The target is a YCII-related domain-containing protein from Micrococcales.

Target sequence: MHAVLEYTYADDYLETRGKYRSDHLKAGWEAVERGELLLGGAVGDGPFTGLLIFTGENALEAAKAFAAADPYVTGGVVNSWTARPWTTVLGEEAAAPVRP

Starting minibinder sequence: SQFTPEERERVFDLLMSYLAEAGERGDMRQAGRLFRAAMNAARSEQRKEEARSLMARVEEEARERSR

Backbone model:
């Protein structure tokens, strides 16, 4: 299964994240090591949003648990977040691949 | 607000697992964040007591490492 975690950042995200960024990245790499997080990063070239792609049997819950403990969220770098299931049918990492 | 009751239970269990892992690594800053997240996800006094007990053990083991 896959899930998409999306962050809407505060207007001053580039200025405020510095206080939390090391701990945020550490939490992210721990989620990668657990096999839960596939990719995470900032989307756009200003204004930015966050996008984190989760995998596994509990992908949606892992995405929500990540946001709940994320210093970007608890510290106010993130204004709001959503986590939604993602049905993947294309690519080597697709959970439900479909061929023509 | 972003969780159903069933999701909160599963999220709580995940956060508790992550808390135990952070404790085993001695990562007390992350353990503190995970403890607070687990307490916020807990829907019952029993779950809160479980989180407090786990955090107390994590803290005790950290003190033992510092000897």

All structures and effects on binding described here come from computation, not from experiment.

The first variant carries Q30R, in the binder's second helix, and its predicted binding is improved. The glutamine only grazes A27 and E30 of the target, whereas the arginine lies against A27 and forms a salt bridge with E30. A long, positive side chain appears to suit this acidic spot well enough to offset the nearby charge of target R34. This variant becomes the incumbent, the best design so far and the basis for further substitutions.

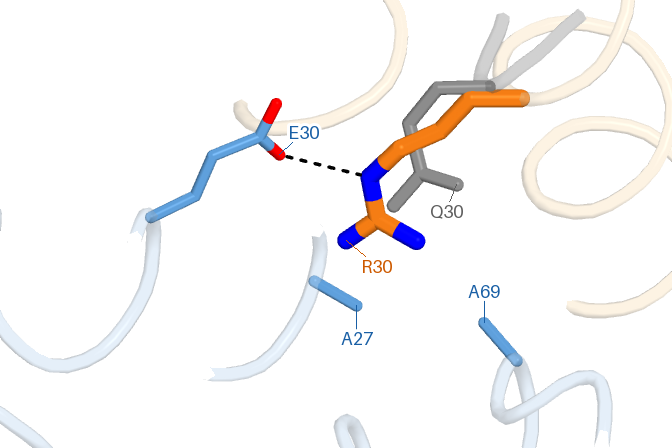
Q30R beside target A27, E30 and A69, with the old side chain in gray, the new one in orange and target residues in blue. Each close-up shows one of several predicted models, with close polar atoms joined by dashes; a bond that most other predictions lack is treated as absent in the text.

Q2N, in the binder's N-terminal loop, leaves predicted binding essentially unchanged. Both residues make a backbone hydrogen bond to target K64, but the shorter asparagine gives up the glutamine's contact with target W81. That contact seems to contribute little, and the incumbent keeps Q2.

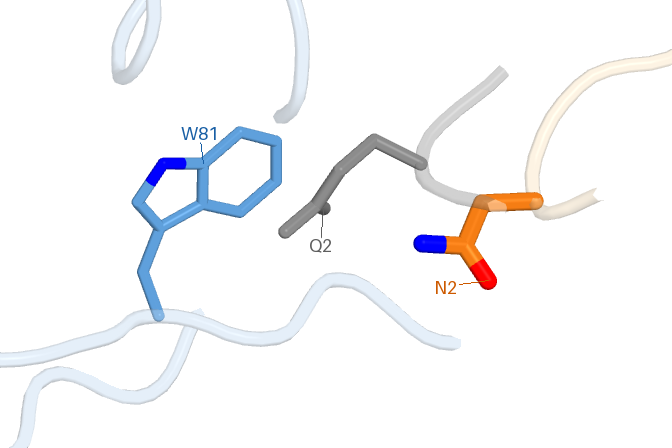
The Q2N substitution, shown with target W81.

Changing the binder's new arginine to lysine, R30K, is predicted to diminish binding sharply. Lysine keeps the salt bridge with target E30 and remains close to target R34, but no longer rests on target A27. Positive charge alone is evidently insufficient; the greater reach of arginine and its broad, hydrogen-bonding guanidinium group may be what matter. R30 is retained.

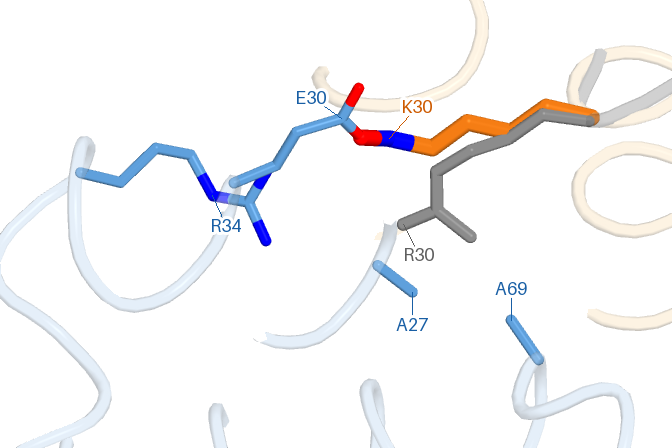
R30K among target residues A27, E30, R34 and A69.

The same exchange one position earlier in the second helix, R29K, has no appreciable effect on predicted affinity. Either side chain forms a salt bridge with target D23, which suggests that this site asks for a positive charge and is less particular about the group that carries it. The incumbent stands.

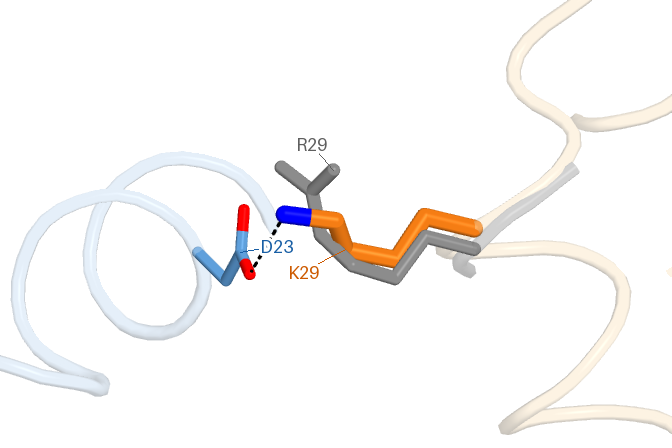
R29K next to target D23.

A37V, further along the second helix, gives a much poorer predicted binder. The alanine sits against target A68 and A69, and valine touches the same residues, while binder R30 gains packing against target E30. These contacts do not explain the loss. One possibility is that the helices approach too closely to accommodate a branched side chain, and valine is also less favorable than alanine within a helix. A37 stays.

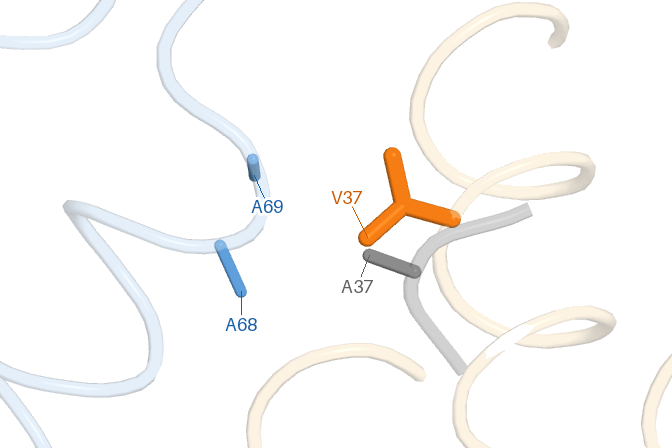
A37V opposite target A68 and A69.

With R33Q, also in the second helix, predicted affinity is higher. The arginine forms a salt bridge with target D23 and lies against both D23 and P71; the glutamine replaces these contacts with a hydrogen bond to D23. Binder R30 also ceases to sit near the like charge of target R34. A neutral, polar residue may relieve the crowding of positive charge around binder R29 and R30 while still engaging the aspartate. The incumbent now carries Q30R and R33Q.

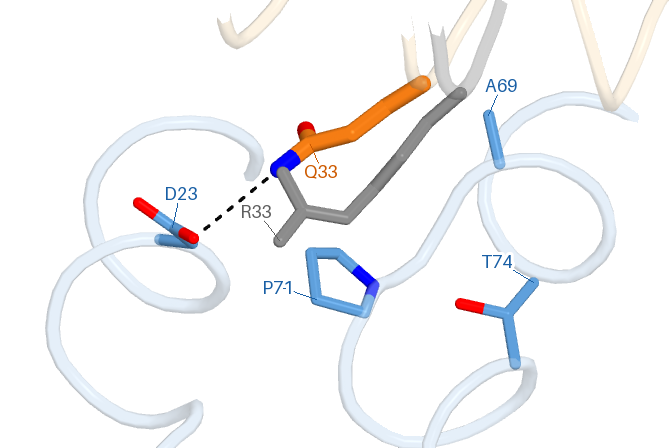
R33Q with target D23, A69, P71 and T74.

Applied to this new incumbent, Q2N leaves predicted affinity about where it was. The backbone hydrogen bond to target K64 persists, while the glutamine's packing against target W81 and its hydrogen bond to that residue's backbone both disappear. These interactions appear dispensable, but removing them brings no advantage, so the substitution is not adopted.

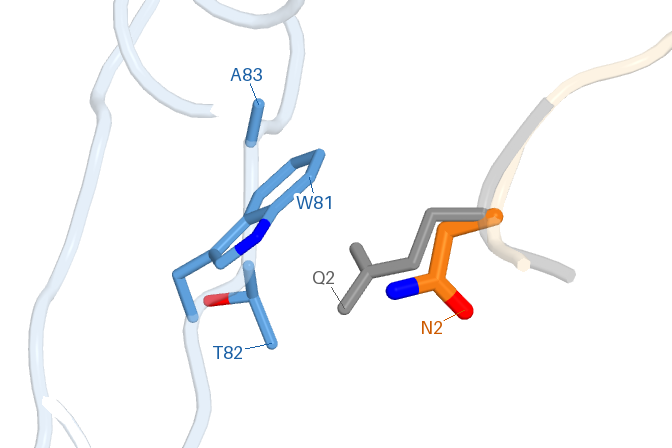
Q2N near target W81, T82 and A83.

At the neighboring loop position, F3Y is roughly neutral for predicted binding. Phenylalanine contacts target K64 and W81, whereas tyrosine contacts only K64. An aromatic ring lying along the lysine's hydrocarbon stem may be sufficient here, with or without a hydroxyl group. The incumbent keeps F3.

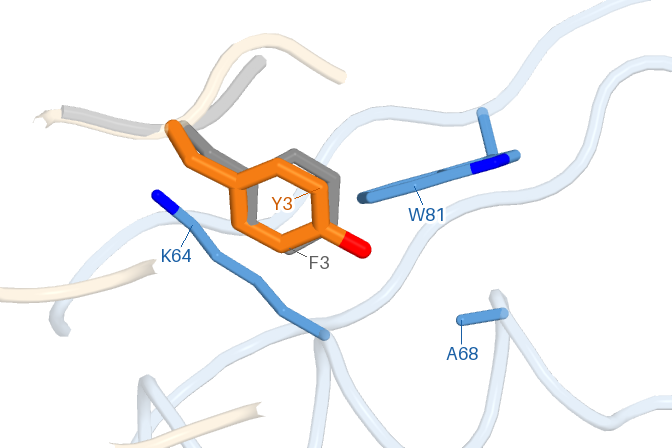
F3Y alongside target K64, A68 and W81.

L14P, in the middle of the first helix, is predicted to destabilize the complex. Leucine covers target E61 and A65, but proline reaches only A65. The neighbors rearrange as well: binder R10 and V11 lose their packing against E61, V11 now touches target K64, R10 comes near that lysine's like charge, and binder Q2 loses its backbone hydrogen bond. Because proline lacks the amide hydrogen that a helix needs, a local distortion is a plausible cause. The variant is set aside.

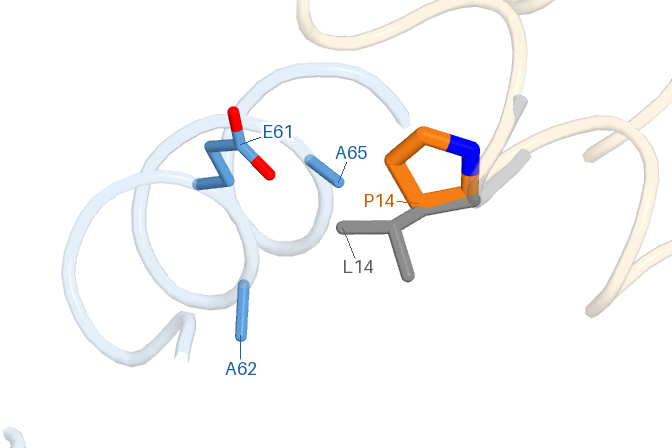
L14P facing target E61, A62 and A65.

One helical turn along, Y18R lowers predicted affinity. The tyrosine lies against target R34 and E36 and hydrogen-bonds to the latter. Arginine makes a salt bridge with E36, but its contact with R34 brings positive charges together, and binder R30 loses touch with target A27. A neutral ring with a polar tip probably suits this patch of mixed charge better, and Y18 is kept.

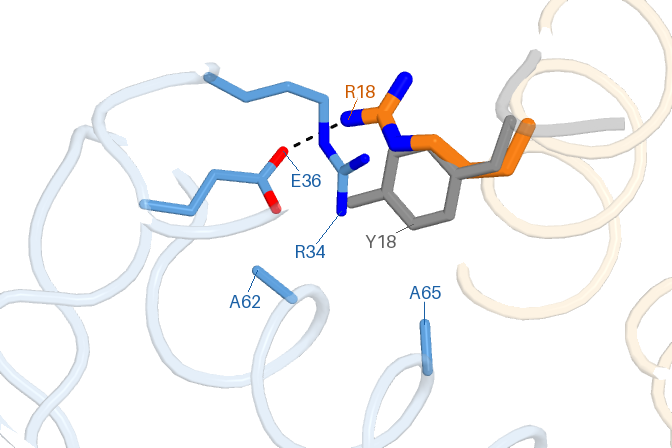
Y18R with target R34, E36, A62 and A65.

Predicted binding is greatly reduced by V11K, in the first helix. Valine nestles against target E61 and A65, while lysine lies against K64 and A65 and forms no salt bridge with E61. The binder also loses the backbone hydrogen bond from Q2 to K64, the contact of F3 with target W81, and that of L14 with A65. A long, charged side chain seems to fit this site poorly and to unsettle the surrounding interface. The incumbent is unaltered.

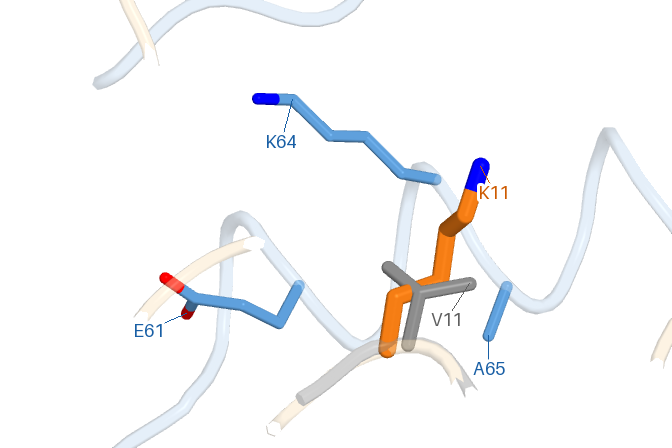
V11K beside target E61, K64 and A65.

The A37R variant, altered in the second helix, has a far lower predicted affinity. In the incumbent, the alanine touches only target A69; arginine extends to A68 and T74 as well. Elsewhere, binder V11 trades target E61 for K64, binder L15 leaves target A65, and binder R30 leaves target A27. The bulky residue may win its local contacts by disturbing the seating of both helices, and it is not carried forward.

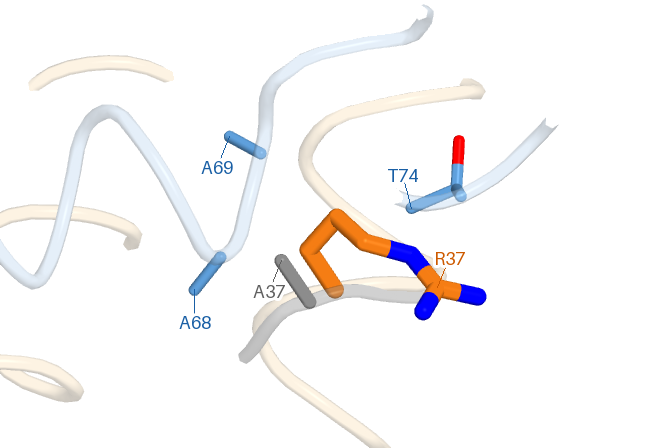
A37R with target A68, A69 and T74.

R29K, now made in the presence of binder Q33, yields a predicted binder on a par with the incumbent. Lysine preserves the salt bridge with target D23 and adds some packing against it. The two basic residues thus appear interchangeable even without an arginine at binder position 33. R29 remains in place.

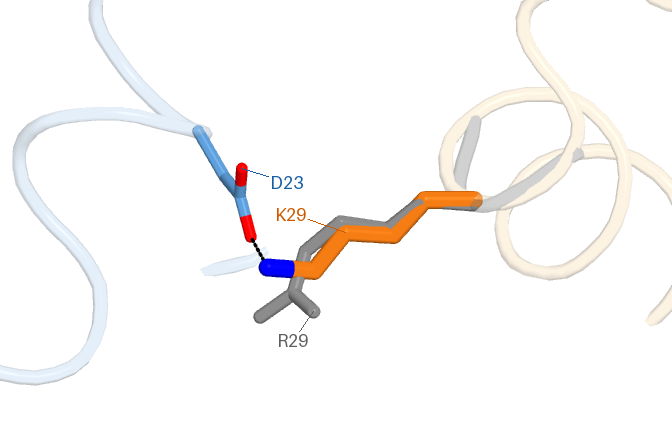
The R29K substitution and target D23.

E7H, near the start of the first helix, is predicted to destabilize the complex severely. The glutamate lies against target K64 and forms a salt bridge with it, despite the like charge of target E61 nearby. Histidine makes no persistent contact with the target, and the binder shifts its position. The charge pair may anchor this end of the helix, a role that a largely neutral histidine would fill poorly. E7 is retained.

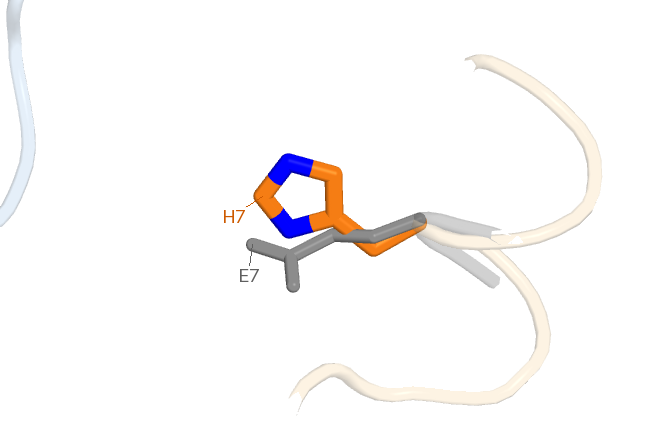
E7H, with the previous binder superimposed on the new pose and no target residue near enough to be drawn.

Placing threonine in the second helix, A37T, reduces predicted binding. The new side chain touches target A68 in addition to A69, and binder R10 gains a contact with target N58. However, binder Q33 loses its hydrogen bond to target D23, and binder R30 no longer rests on target A27. Taken with the valine and arginine variants, this suggests that the position has little room for anything larger than alanine, whatever its polarity. The incumbent keeps A37.

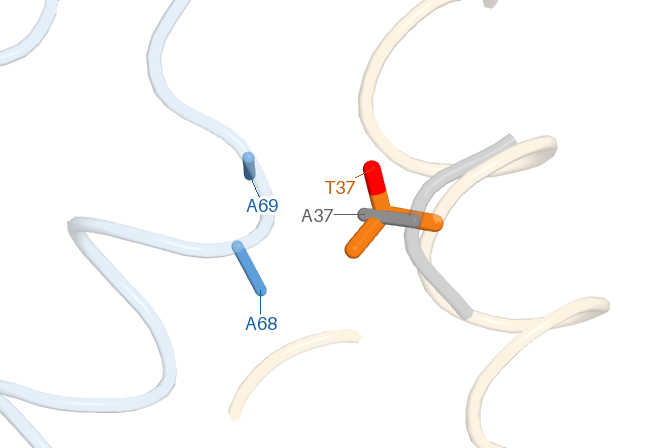
A37T across from target A68 and A69.

A41L, a turn further along the second helix, is predicted to boost binding. Neither alanine nor leucine maintains a contact with the target. The differences lie elsewhere, as binder V11 gains packing against target K64 and binder R30 loses it against target A27, and they offer no clear explanation. Leucine might improve the binder's internal packing and so adjust how its helices are presented. A41L joins Q30R and R33Q in the incumbent.

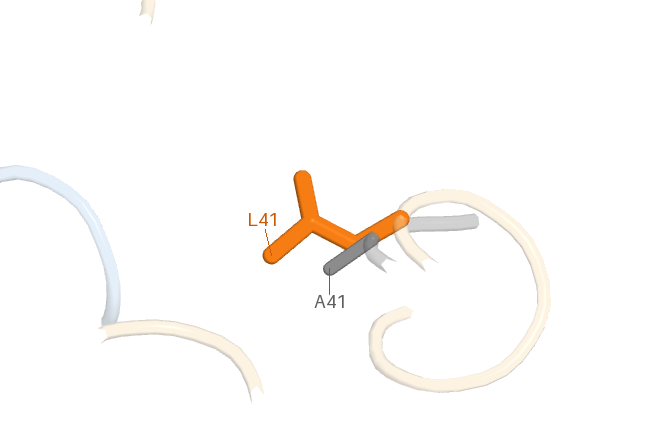
A41L, with no target residue close enough to be shown.

R30N makes this incumbent a poorer predicted binder. The arginine here forms a salt bridge with target E30 and a hydrogen bond to the backbone of target A69, whereas asparagine offers only a hydrogen bond to E30. Binder Q33 turns from target D23 to hydrogen-bond with T74 and the A69 backbone, and binder E21 loses its salt bridge with target R34. As with glutamine and lysine, the likely shortcoming is the absence of arginine's combined length, charge and hydrogen-bonding capacity. R30 stays.

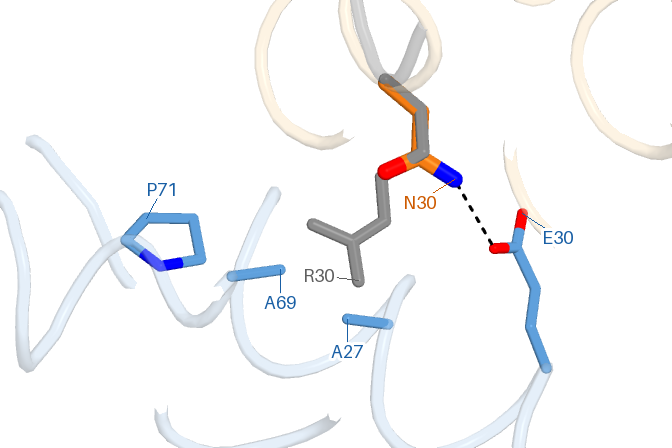
R30N among target A27, E30, A69 and P71.

In the first helix, V11L is predicted to diminish binding. Leucine touches the same target residues as valine, namely E61, K64 and A65. Yet binder Q2 loses its backbone hydrogen bond to K64, and binder E7, although no longer near the like charge of E61, stops packing against K64. Even a modest increase in size appears to disturb the arrangement around this lysine, and the variant is not adopted.

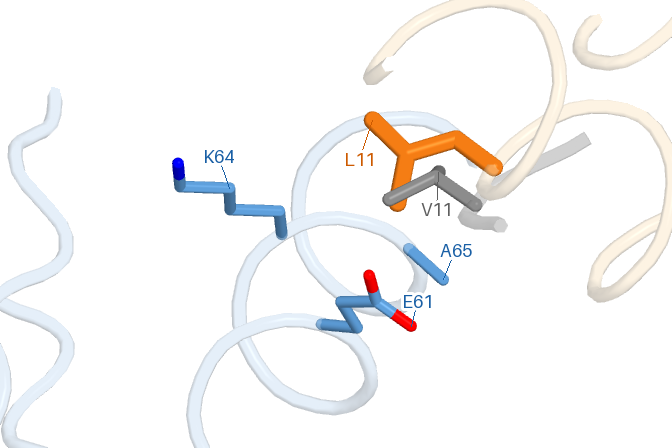
V11L against target E61, K64 and A65.

For V11R, at the same position, predicted affinity is much lower. Arginine keeps valine's contacts with target K64 and A65 and forms a salt bridge with target E61, but places its charge close to K64. Binder E7 shifts its packing from K64 to E61, binder Q2 loses contact with target W81, and binder R30 regains target A27. Together with lysine and leucine, the result points to a site suited to a compact nonpolar residue, where added length costs more when it comes with positive charge. V11 is kept.

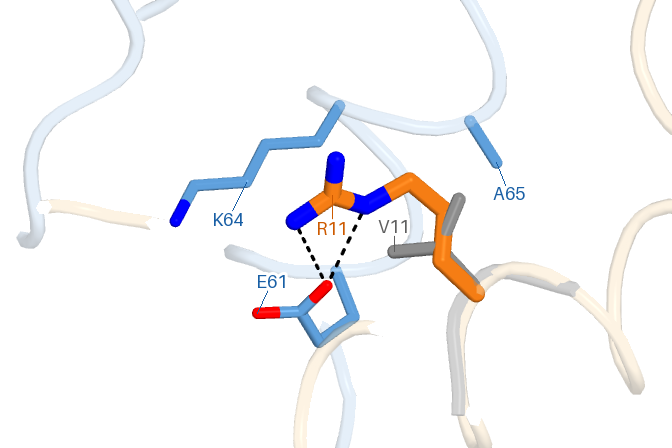
V11R shown with target E61, K64 and A65.

The best design overall therefore combines Q30R, R33Q and A41L. It is a far better predicted binder than the starting design, and its interface is modelled with confidence.

Final sequence: SQFTPEERERVFDLLMSYLAEAGERGDMRRAGQLFRAAMNLARSEQRKEEARSLMARVEEEARERSR

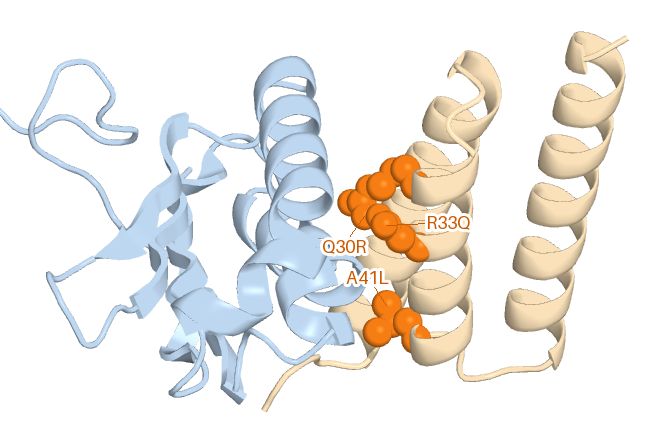
The whole final complex, with the target in pale blue, the binder in pale orange and the side chains that differ from the start as orange spheres.

Against this target, the predictions favor a close-fitting nonpolar center bordered by complementary polar groups. Binder V11, L14 and L15 cover the surface around target A65, and binder A37 meets target A69. Valine is preferred at position 11 and alanine at position 37, since every larger residue tried at either lowers predicted affinity. At one end, target K64 is best served by a glutamate at binder position 7, with either phenylalanine or tyrosine at position 3 and either glutamine or asparagine at position 2. Tyrosine at position 18 suits the mixed charges of target R34 and E36.

At the other end, the predictions favor arginine specifically at binder position 30 for target E30, and either arginine or lysine at position 29 together with a neutral glutamine at position 33 for target D23. Binder R10, E21, R25 and D27 form salt bridges with target E61, R34, E30 and K26, respectively, although no variant tests them directly. Leucine is favored over alanine at position 41, despite making no steady contact. The changes to avoid, on these predictions, are added bulk at positions 11 and 37, proline at position 14, positive charge at positions 11 and 18, and loss of the binder's E7 or R30.